# Mutating a minibinder against LIM domain only protein 3

The target was LIM domain only protein 3.

Target sequence: MLMEEEREAPSLNISSIQMLSVQPDTKPKGCAGCNRKIKDRYLLKALDKYWHEDCLKCACCDCRLGEVGSTLYTKANLILCRRDYLRLFGVTGNCAACSKLIPAFEMVMRAKDNVYHLDCFACQLCNQRFCVGDKFFLKNNMILCQTDYEEGLMKEGYAPQVR

Starting binder: NGLEYRRLYDDDDNPVWIKIEASKENMKKFFRLLLEGDWDKFEKFLKEIGFSDEEIELMRKNFKLMRLKEIIYLALHQ

Predicted starting complex, target first:
Amino acid sequence: MLMEEEREAPSLNISSIQMLSVQPDTKPKGCAGCNRKIKDRYLLKALDKYWHEDCLKCACCDCRLGEVGSTLYTKANLILCRRDYLRLFGVTGNCAACSKLIPAFEMVMRAKDNVYHLDCFACQLCNQRFCVGDKFFLKNNMILCQTDYEEGLMKEGYAPQVR
Amino acid sequence: NGLEYRRLYDDDDNPVWIKIEASKENMKKFFRLLLEGDWDKFEKFLKEIGFSDEEIELMRKNFKLMRLKEIIYLALHQ
């Protein structure tokens, strides 16, 4: 059935960039970036539009996309190079607290080899967040406050140890 | 085993660094100032909450990336 879903959103895809020479006797093309006519000898064609070489830039790092390669990436109305597309729309990993995926556009906390949503970085037993200067502990891959860590050790028959 | 609560880094190809205070107010202000896009105000706030000059320089270089990440997050989460 043809709904929006049969046409994959182009913003999820790679698009080509072509460098073209301006032909004599052709009407000058308008630049999609600056809205001025392109009078240069060469121009870029991308996204069914024409661009000055300097006007087709990554929205994040401002690199000239026609110089980096022959492709660009689009999503969320952004035109991006591959590196920044992955840094914005890729996957960082799975949150070690809630197990859900963390997309690359979310900021994270890291501890040892684990990554966490900012809101998930709390004691996993009591849900208390940590103040500046507080200690936290990793036990059985869980973030614990000092109290819950020490109680866990006592249930296992161990006394808390000095570092 | 015992570690101080402090800022953590992403990988080498994701140079966003955040030092998050436990305060909910500071977290809200951090993201509000980030979205406003005024680097001078953001830098002043970072100094107030204890970011080092090295950390601030890294955030300056990545200010646009950090802003885009938050804009996308908000668009996708409400």

Nothing was tested at the bench; all structures and effects on binding are model predictions.

## Round 1: leucine 65 to arginine

Compared with the starting design, the binder carrying leucine 65 to arginine showed a predicted loss of affinity. Leu65, in the third helix, had rested against the target's Cys60, Arg87 and Leu88, and the variant could not be placed reliably. A positive charge probably suited neither the nonpolar surface nor the neighbouring Arg87. The leucine stayed.

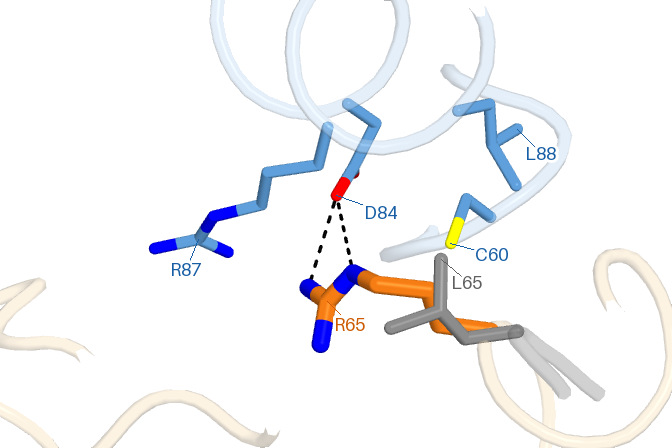
Leucine 65 to arginine, with the old side chain gray, the new one orange and target residues Cys60, Asp84, Arg87 and Leu88 blue. Throughout, dashed lines are the polar contacts of just the one model drawn; a bond that most other predictions lack is treated as absent in the text.

## Round 2: aspartate 11 to glutamate

Benchmarked against the running best, still the starting design, aspartate 11 to glutamate ranked about equally for predicted binding. Asp11, in a loop, had only grazed the target's Arg110, and glutamate found no lasting partner. The binder moved, losing Leu3's backbone hydrogen bond to target Phe136 and Leu8's contact with target Met109. The mutation was not kept.

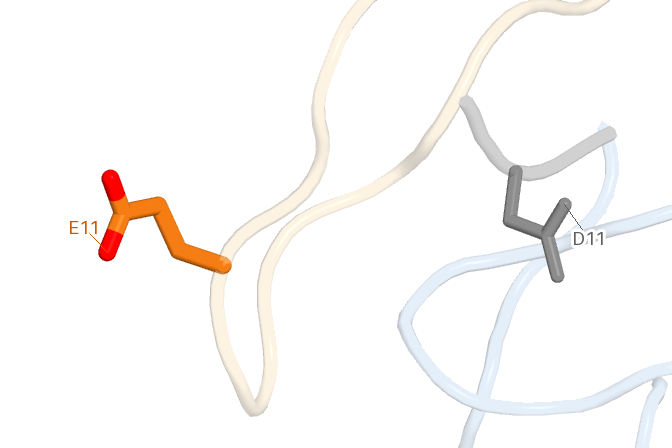
Aspartate 11 to glutamate, with the old binder overlaid on the new pose and no target residue in range.

## Round 3: alanine 22 to aspartate

The predicted verdict on alanine 22 to aspartate was an equivalent binder. Either side chain at this loop position touched the target's Cys131, so the charge seemed tolerated. Binder Leu3 again lost its backbone hydrogen bond, at no evident cost. Alanine was retained.

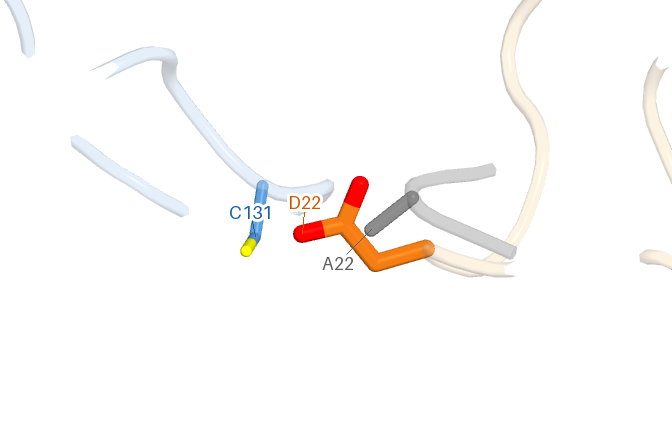
Alanine 22 to aspartate beside target Cys131, with the old binder overlaid on the new pose.

## Round 4: isoleucine 20 to leucine

In the model, the isoleucine 20 to leucine variant looked neither better nor worse than the running best. Ile20, in a loop, had no consistent partner, whereas leucine met the target's Met109 and made a backbone hydrogen bond with its Val132. Losing binder Leu3's hydrogen bond and Leu8's contact with Met109 may have offset this. The mutation was set aside.

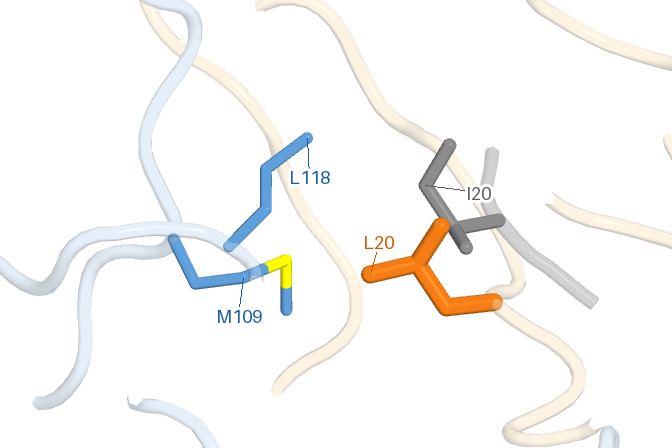
Isoleucine 20 to leucine near target Met109 and Leu118.

## Round 5: leucine 8 to phenylalanine

Relative to the running best, leucine 8 to phenylalanine left predicted affinity essentially unchanged. Leu8, in the first strand, had lain against the target's Met109 and Arg110. The ring met Met107 and Val108 instead, while binder Phe31 lost target Leu118. This looked like an even trade of nonpolar contacts, and it was not adopted.

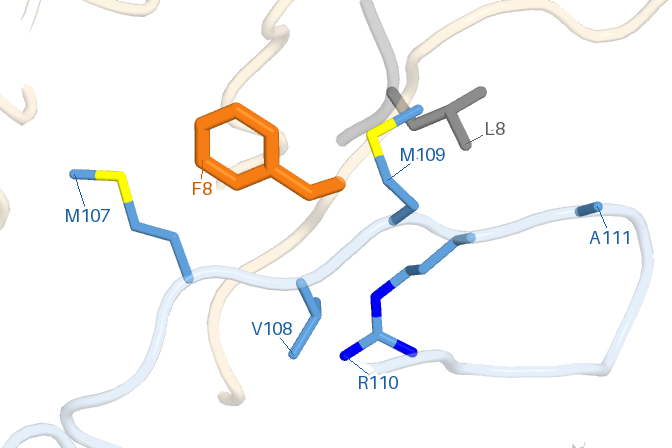
Leucine 8 to phenylalanine beside target residues Met107 to Ala111.

## Round 6: leucine 8 to methionine

Leucine 8 to methionine ranked level with the running best for predicted binding. Methionine gave up the contacts with target Met109 and Arg110 without finding stable replacements, the binder repositioned, and its Leu3 lost the bond to target Phe136. Together, the two substitutions suggested that little depended on Leu8's packing. The running best stood.

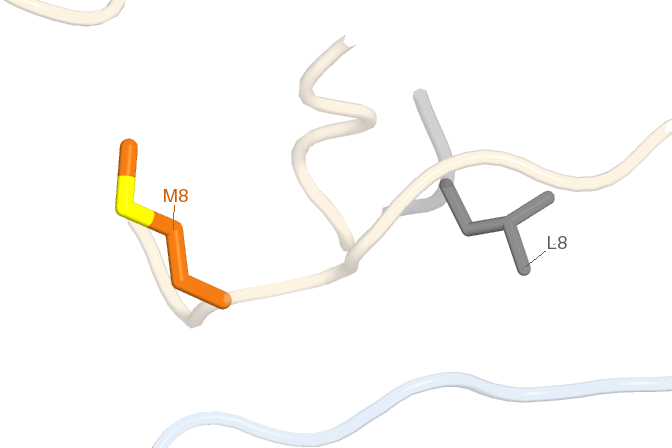
Leucine 8 to methionine, with the old binder overlaid on the new pose and no target residue in range.

## Round 7: phenylalanine 51 to alanine

For phenylalanine 51 to alanine, the predicted verdict was a greatly improved binder. Neither residue at this loop position held onto the target, but the binder settled differently. Its Glu4 gained contacts with the target's Met107, Met109 and Leu118, while Leu3 lost Phe136, Leu8 lost Met109 and Phe31 lost Leu118.

Removing a bulky ring may have let the binder rearrange and present its first strand more favourably, though the contacts did not show how. This variant became the running best.

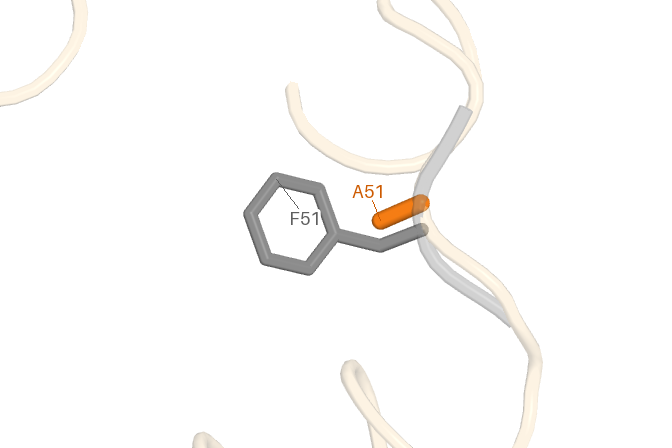
Phenylalanine 51 to alanine, with the old binder overlaid on the new pose and no target residue in range.

## Round 8: leucine 68 to lysine

The leucine 68 to lysine variant looked like a far worse binder than the running best in the prediction. Leu68, in the third helix, had nestled against the target's Cys60, Leu78 and Leu88; with lysine, no dependable binding arrangement emerged. Burying a charge in this hydrophobic patch was probably too costly. The mutation was dropped.

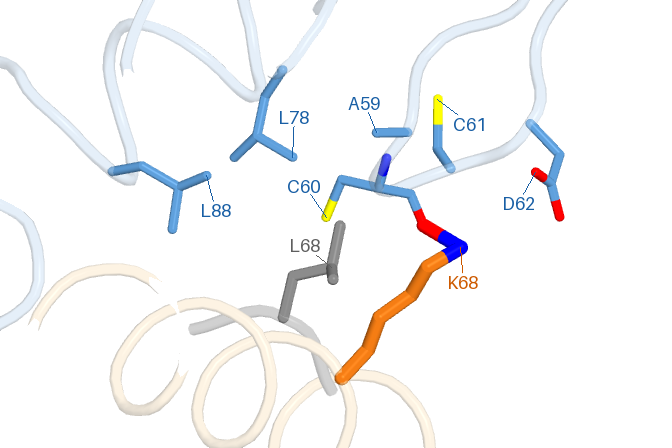
Leucine 68 to lysine among target residues including Cys60, Leu78 and Leu88.

## Round 9: leucine 65 to lysine

Compared with the running best, the binder carrying leucine 65 to lysine showed a large loss of predicted affinity. Leu65 had covered the target's Cys60 and Leu88, and the variant's placement was uncertain. As with arginine, a long cationic side chain seemed a poor substitute on this nonpolar surface. Leucine remained.

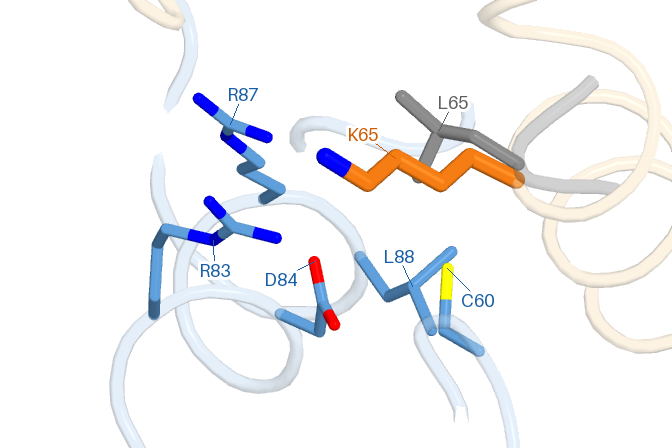
Leucine 65 to lysine near target Cys60, Arg87 and Leu88, with the variant overlaid on the earlier pose.

## Round 10: tyrosine 5 to phenylalanine

Benchmarked against the running best, tyrosine 5 to phenylalanine ranked far lower for predicted binding. Tyr5, in the first strand, had made a backbone hydrogen bond with the target's Val108 and leaned on its Arg110. Phenylalanine only brushed the stretch from Met107 to Arg110. Binder Glu4 lost target Met109 and binder Trp17 lost target Thr92, although binder Arg7 gained a salt bridge and hydrogen bond with the target's own Glu4.

The lost hydrogen bond had come from the backbone, so the hydroxyl may have helped indirectly, by seating the strand. Tyrosine was kept.

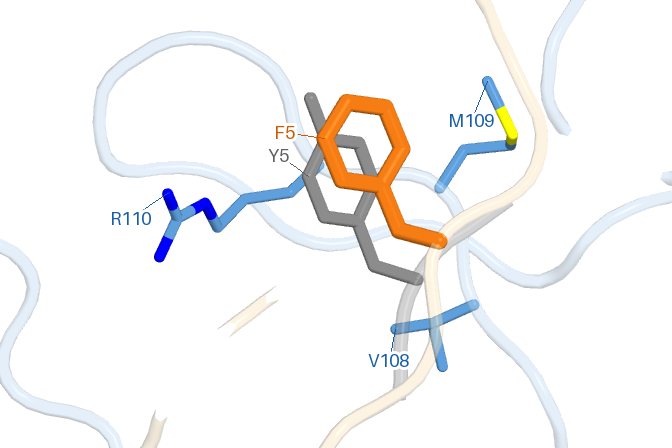
Tyrosine 5 to phenylalanine beside target Val108, Met109 and Arg110.

## Round 11: tyrosine 9 to glutamate

The predicted verdict on tyrosine 9 to glutamate was a severely impaired binder. Tyr9, in the first strand, had lain against the target's Arg87, and the variant yielded no trustworthy complex. Glutamate could in principle pair with arginine, but the ring's broad surface apparently mattered more than an opposite charge. The mutation was discarded.

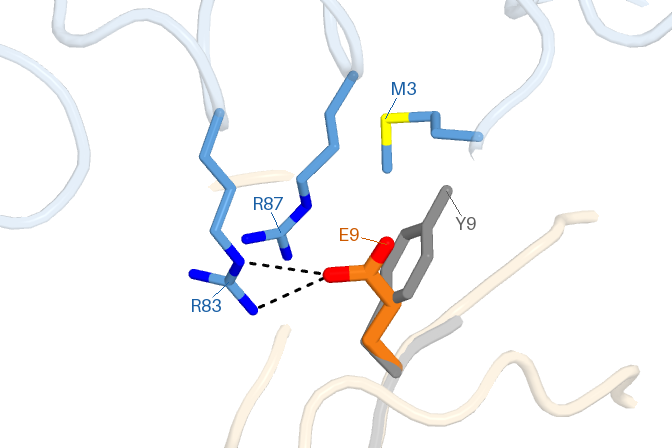
Tyrosine 9 to glutamate near target Met3, Arg83 and Arg87.

## Round 12: glutamate 54 to lysine

The glutamate 54 to lysine variant looked like a better binder than the running best in the model. Neither side chain at this third-helix position engaged the target consistently, and the only contact change was that binder Leu68 lost target Leu78. That did not explain the gain; reversing the charge may have eased repulsion from nearby binder acids. The mutation was carried forward.

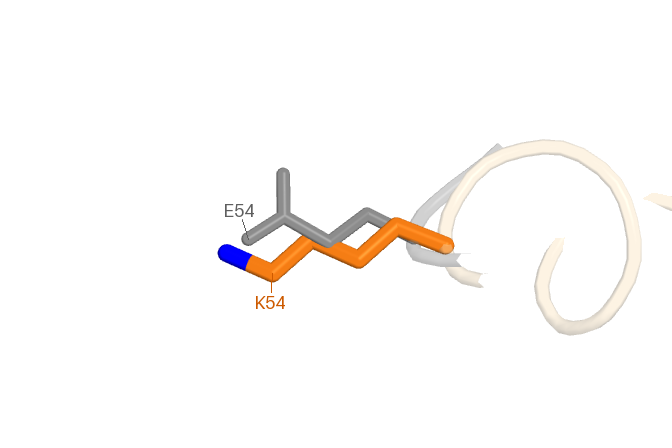
Glutamate 54 to lysine, with no target residue in range.

## Round 13: glutamate 4 to glutamine

Relative to the running best, the binder carrying glutamate 4 to glutamine showed a gain in predicted affinity. This first-strand position kept its contacts with the target's Met107, Met109 and Leu118, and binder Trp17 added target Val115. A neutral amide of similar size is probably easier than a carboxylate to shield from water on such a hydrophobic patch. This became the running best.

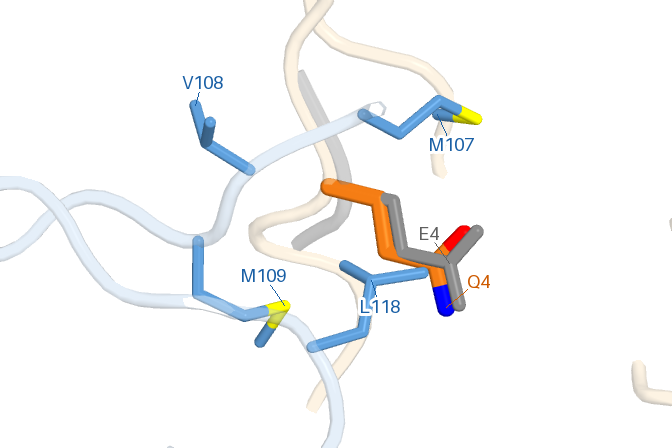
Glutamate 4 to glutamine beside target Met107, Val108, Met109 and Leu118.

## Round 14: arginine 6 to methionine

Arginine 6 to methionine ranked far below the running best for predicted binding. Arg6, in the first strand, had touched the target's Met107; methionine kept this and added Phe105, but the binder slid. Its Arg7 and Leu8 reached target Phe105, and Tyr9 hydrogen-bonded to the backbone of target Arg87. Meanwhile binder Trp17 lost Thr92, Leu68 lost Leu88, and Lys64 lost its hydrogen bond to Ala59. The new contacts apparently did not compensate, and arginine stayed.

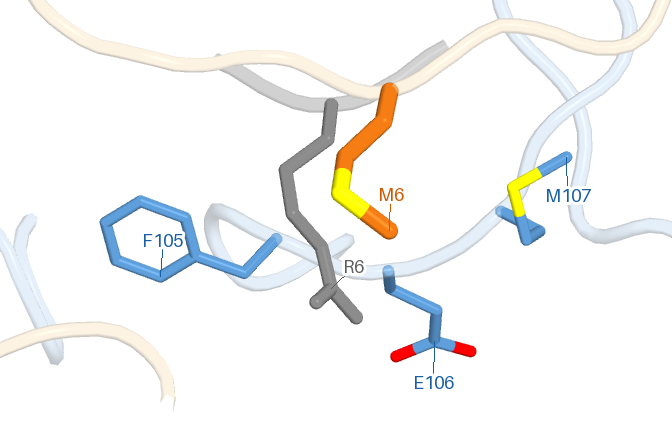
Arginine 6 to methionine beside target Phe105, Glu106 and Met107.

## Round 15: lysine 69 to aspartate

For lysine 69 to aspartate, the predicted verdict was a strongly impaired binder. Lys69, in the third helix, had hydrogen-bonded to the backbone of the target's Ala104 while lying against its Phe105. Aspartate, short and unable to donate that bond, kept only the Phe105 contact, which probably explained much of the loss. Binder Leu68 regained target Leu78, but Trp17 lost Val115 and Leu65 lost Arg87. The mutation was rejected.

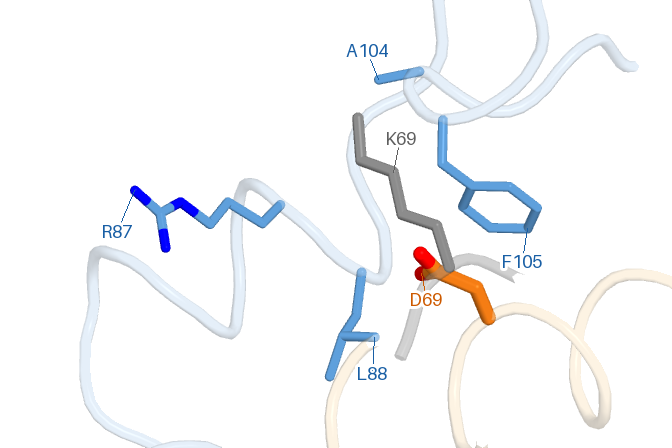
Lysine 69 to aspartate near target Arg87, Leu88, Ala104 and Phe105.

## Round 16: alanine 22 to methionine

The alanine 22 to methionine variant looked like a much worse binder than the running best in the prediction. Ala22 had just skimmed the target's Val132, and methionine made no lasting contact. Binder Trp17 lost target Val115 and Tyr73 lost target Phe105. Aspartate had been tolerated here in the starting design, and the contacts left the size of this drop unexplained. Alanine remained.

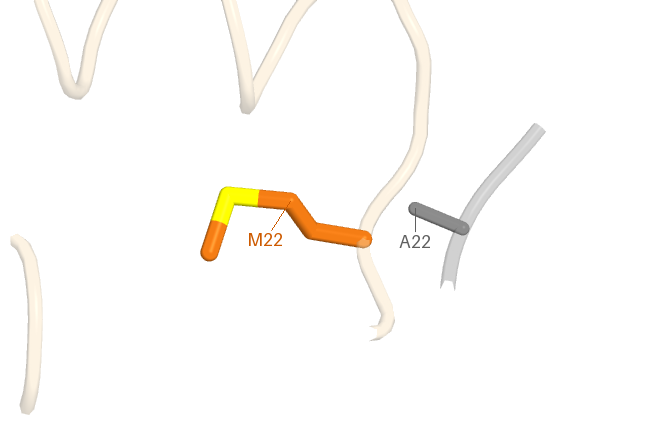
Alanine 22 to methionine, with no target residue in range.

## Round 17: arginine 6 to valine

Compared with the running best, the binder carrying arginine 6 to valine showed a steep loss of predicted affinity. Arginine had contacted the target's Met107, whereas the valine variant could not be positioned with confidence. Since methionine had also fared badly, arginine's charge or reach may have helped hold the strand in place. It was retained.

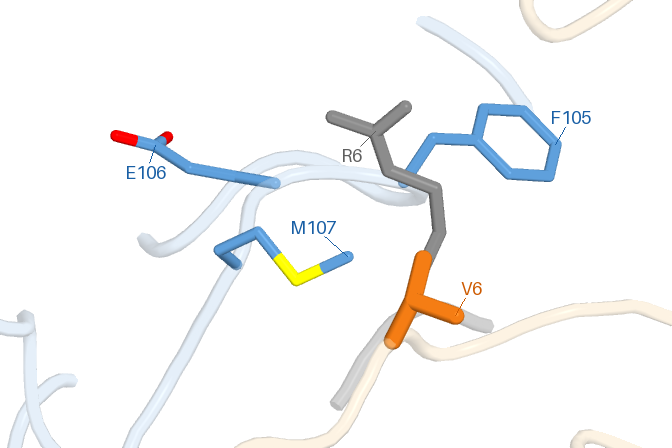
Arginine 6 to valine beside target Phe105, Glu106 and Met107.

## Round 18: isoleucine 72 to histidine

Benchmarked against the running best, isoleucine 72 to histidine ranked about equally for predicted binding. Ile72, in the third helix, had contacted the target's Leu78, Leu88, Phe89 and Phe105. Histidine kept only the phenylalanines, but binder Leu68 picked up Leu78 and Lys69 picked up Leu88, while Tyr73 lost Phe105. The neighbours seemed to make up the difference. The mutation was not adopted.

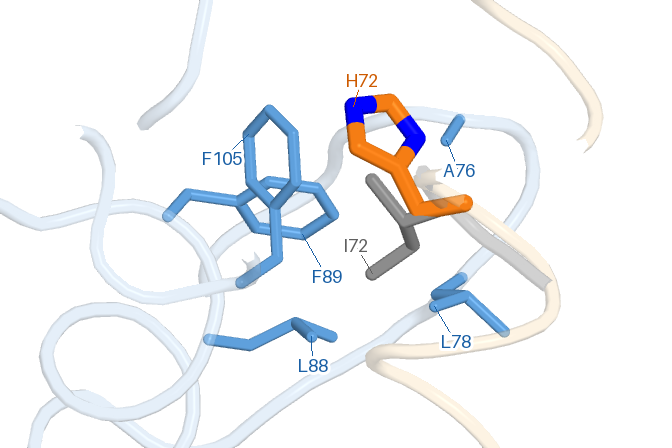
Isoleucine 72 to histidine among target residues including Leu78, Leu88, Phe89 and Phe105.

## The best design

The best design combined phenylalanine 51 to alanine, glutamate 54 to lysine and glutamate 4 to glutamine. It was predicted to bind far better than the starting design, with a confidently modelled interface.

Final binder: NGLQYRRLYDDDDNPVWIKIEASKENMKKFFRLLLEGDWDKFEKFLKEIGASDKEIELMRKNFKLMRLKEIIYLALHQ

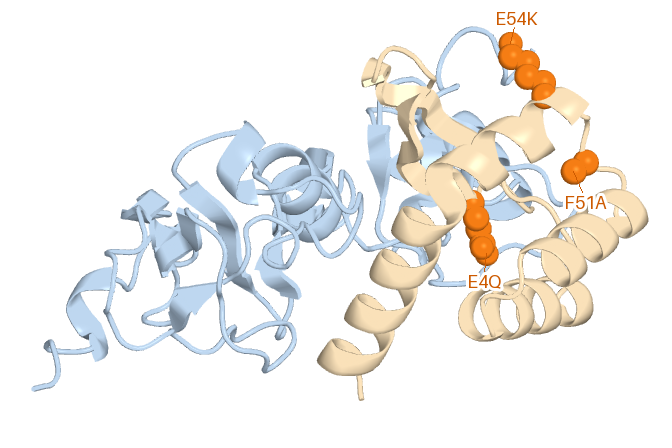
The final complex, with the target pale blue, the binder pale orange and side chains differing from the start as orange spheres.

## What the target wanted from a binder

The predictions favoured a nonpolar face on the binder's third helix, with Leu65 and Leu68 against the target's Cys60 and Leu88. Position 72, against target Phe89 and Phe105, accepted isoleucine or histidine. Binder Lys69 supplied a long hydrogen-bond donor to the backbone of target Ala104. Binder Lys64, Tyr73 and Leu76 also contributed contacts but were not mutated.

Along the binder's first strand, the predictions favoured neutral Gln4 on the target's Met107, Met109 and Leu118, Tyr5 paired with its Val108, Arg6 beside its Met107 and Tyr9 against its Arg87. On the second strand, both untested, Asp13 formed salt bridges with target Arg83 and Arg87, and Trp17 covered target Thr92, Val108, Arg110 and Val115. Away from the interface, small Ala51 and positive Lys54 were preferred.

The changes the predictions argued against were positive charge at binder positions 65 and 68, acids at 4, 9 and 69, removal of Tyr5's hydroxyl, methionine or valine at 6, and methionine at 22.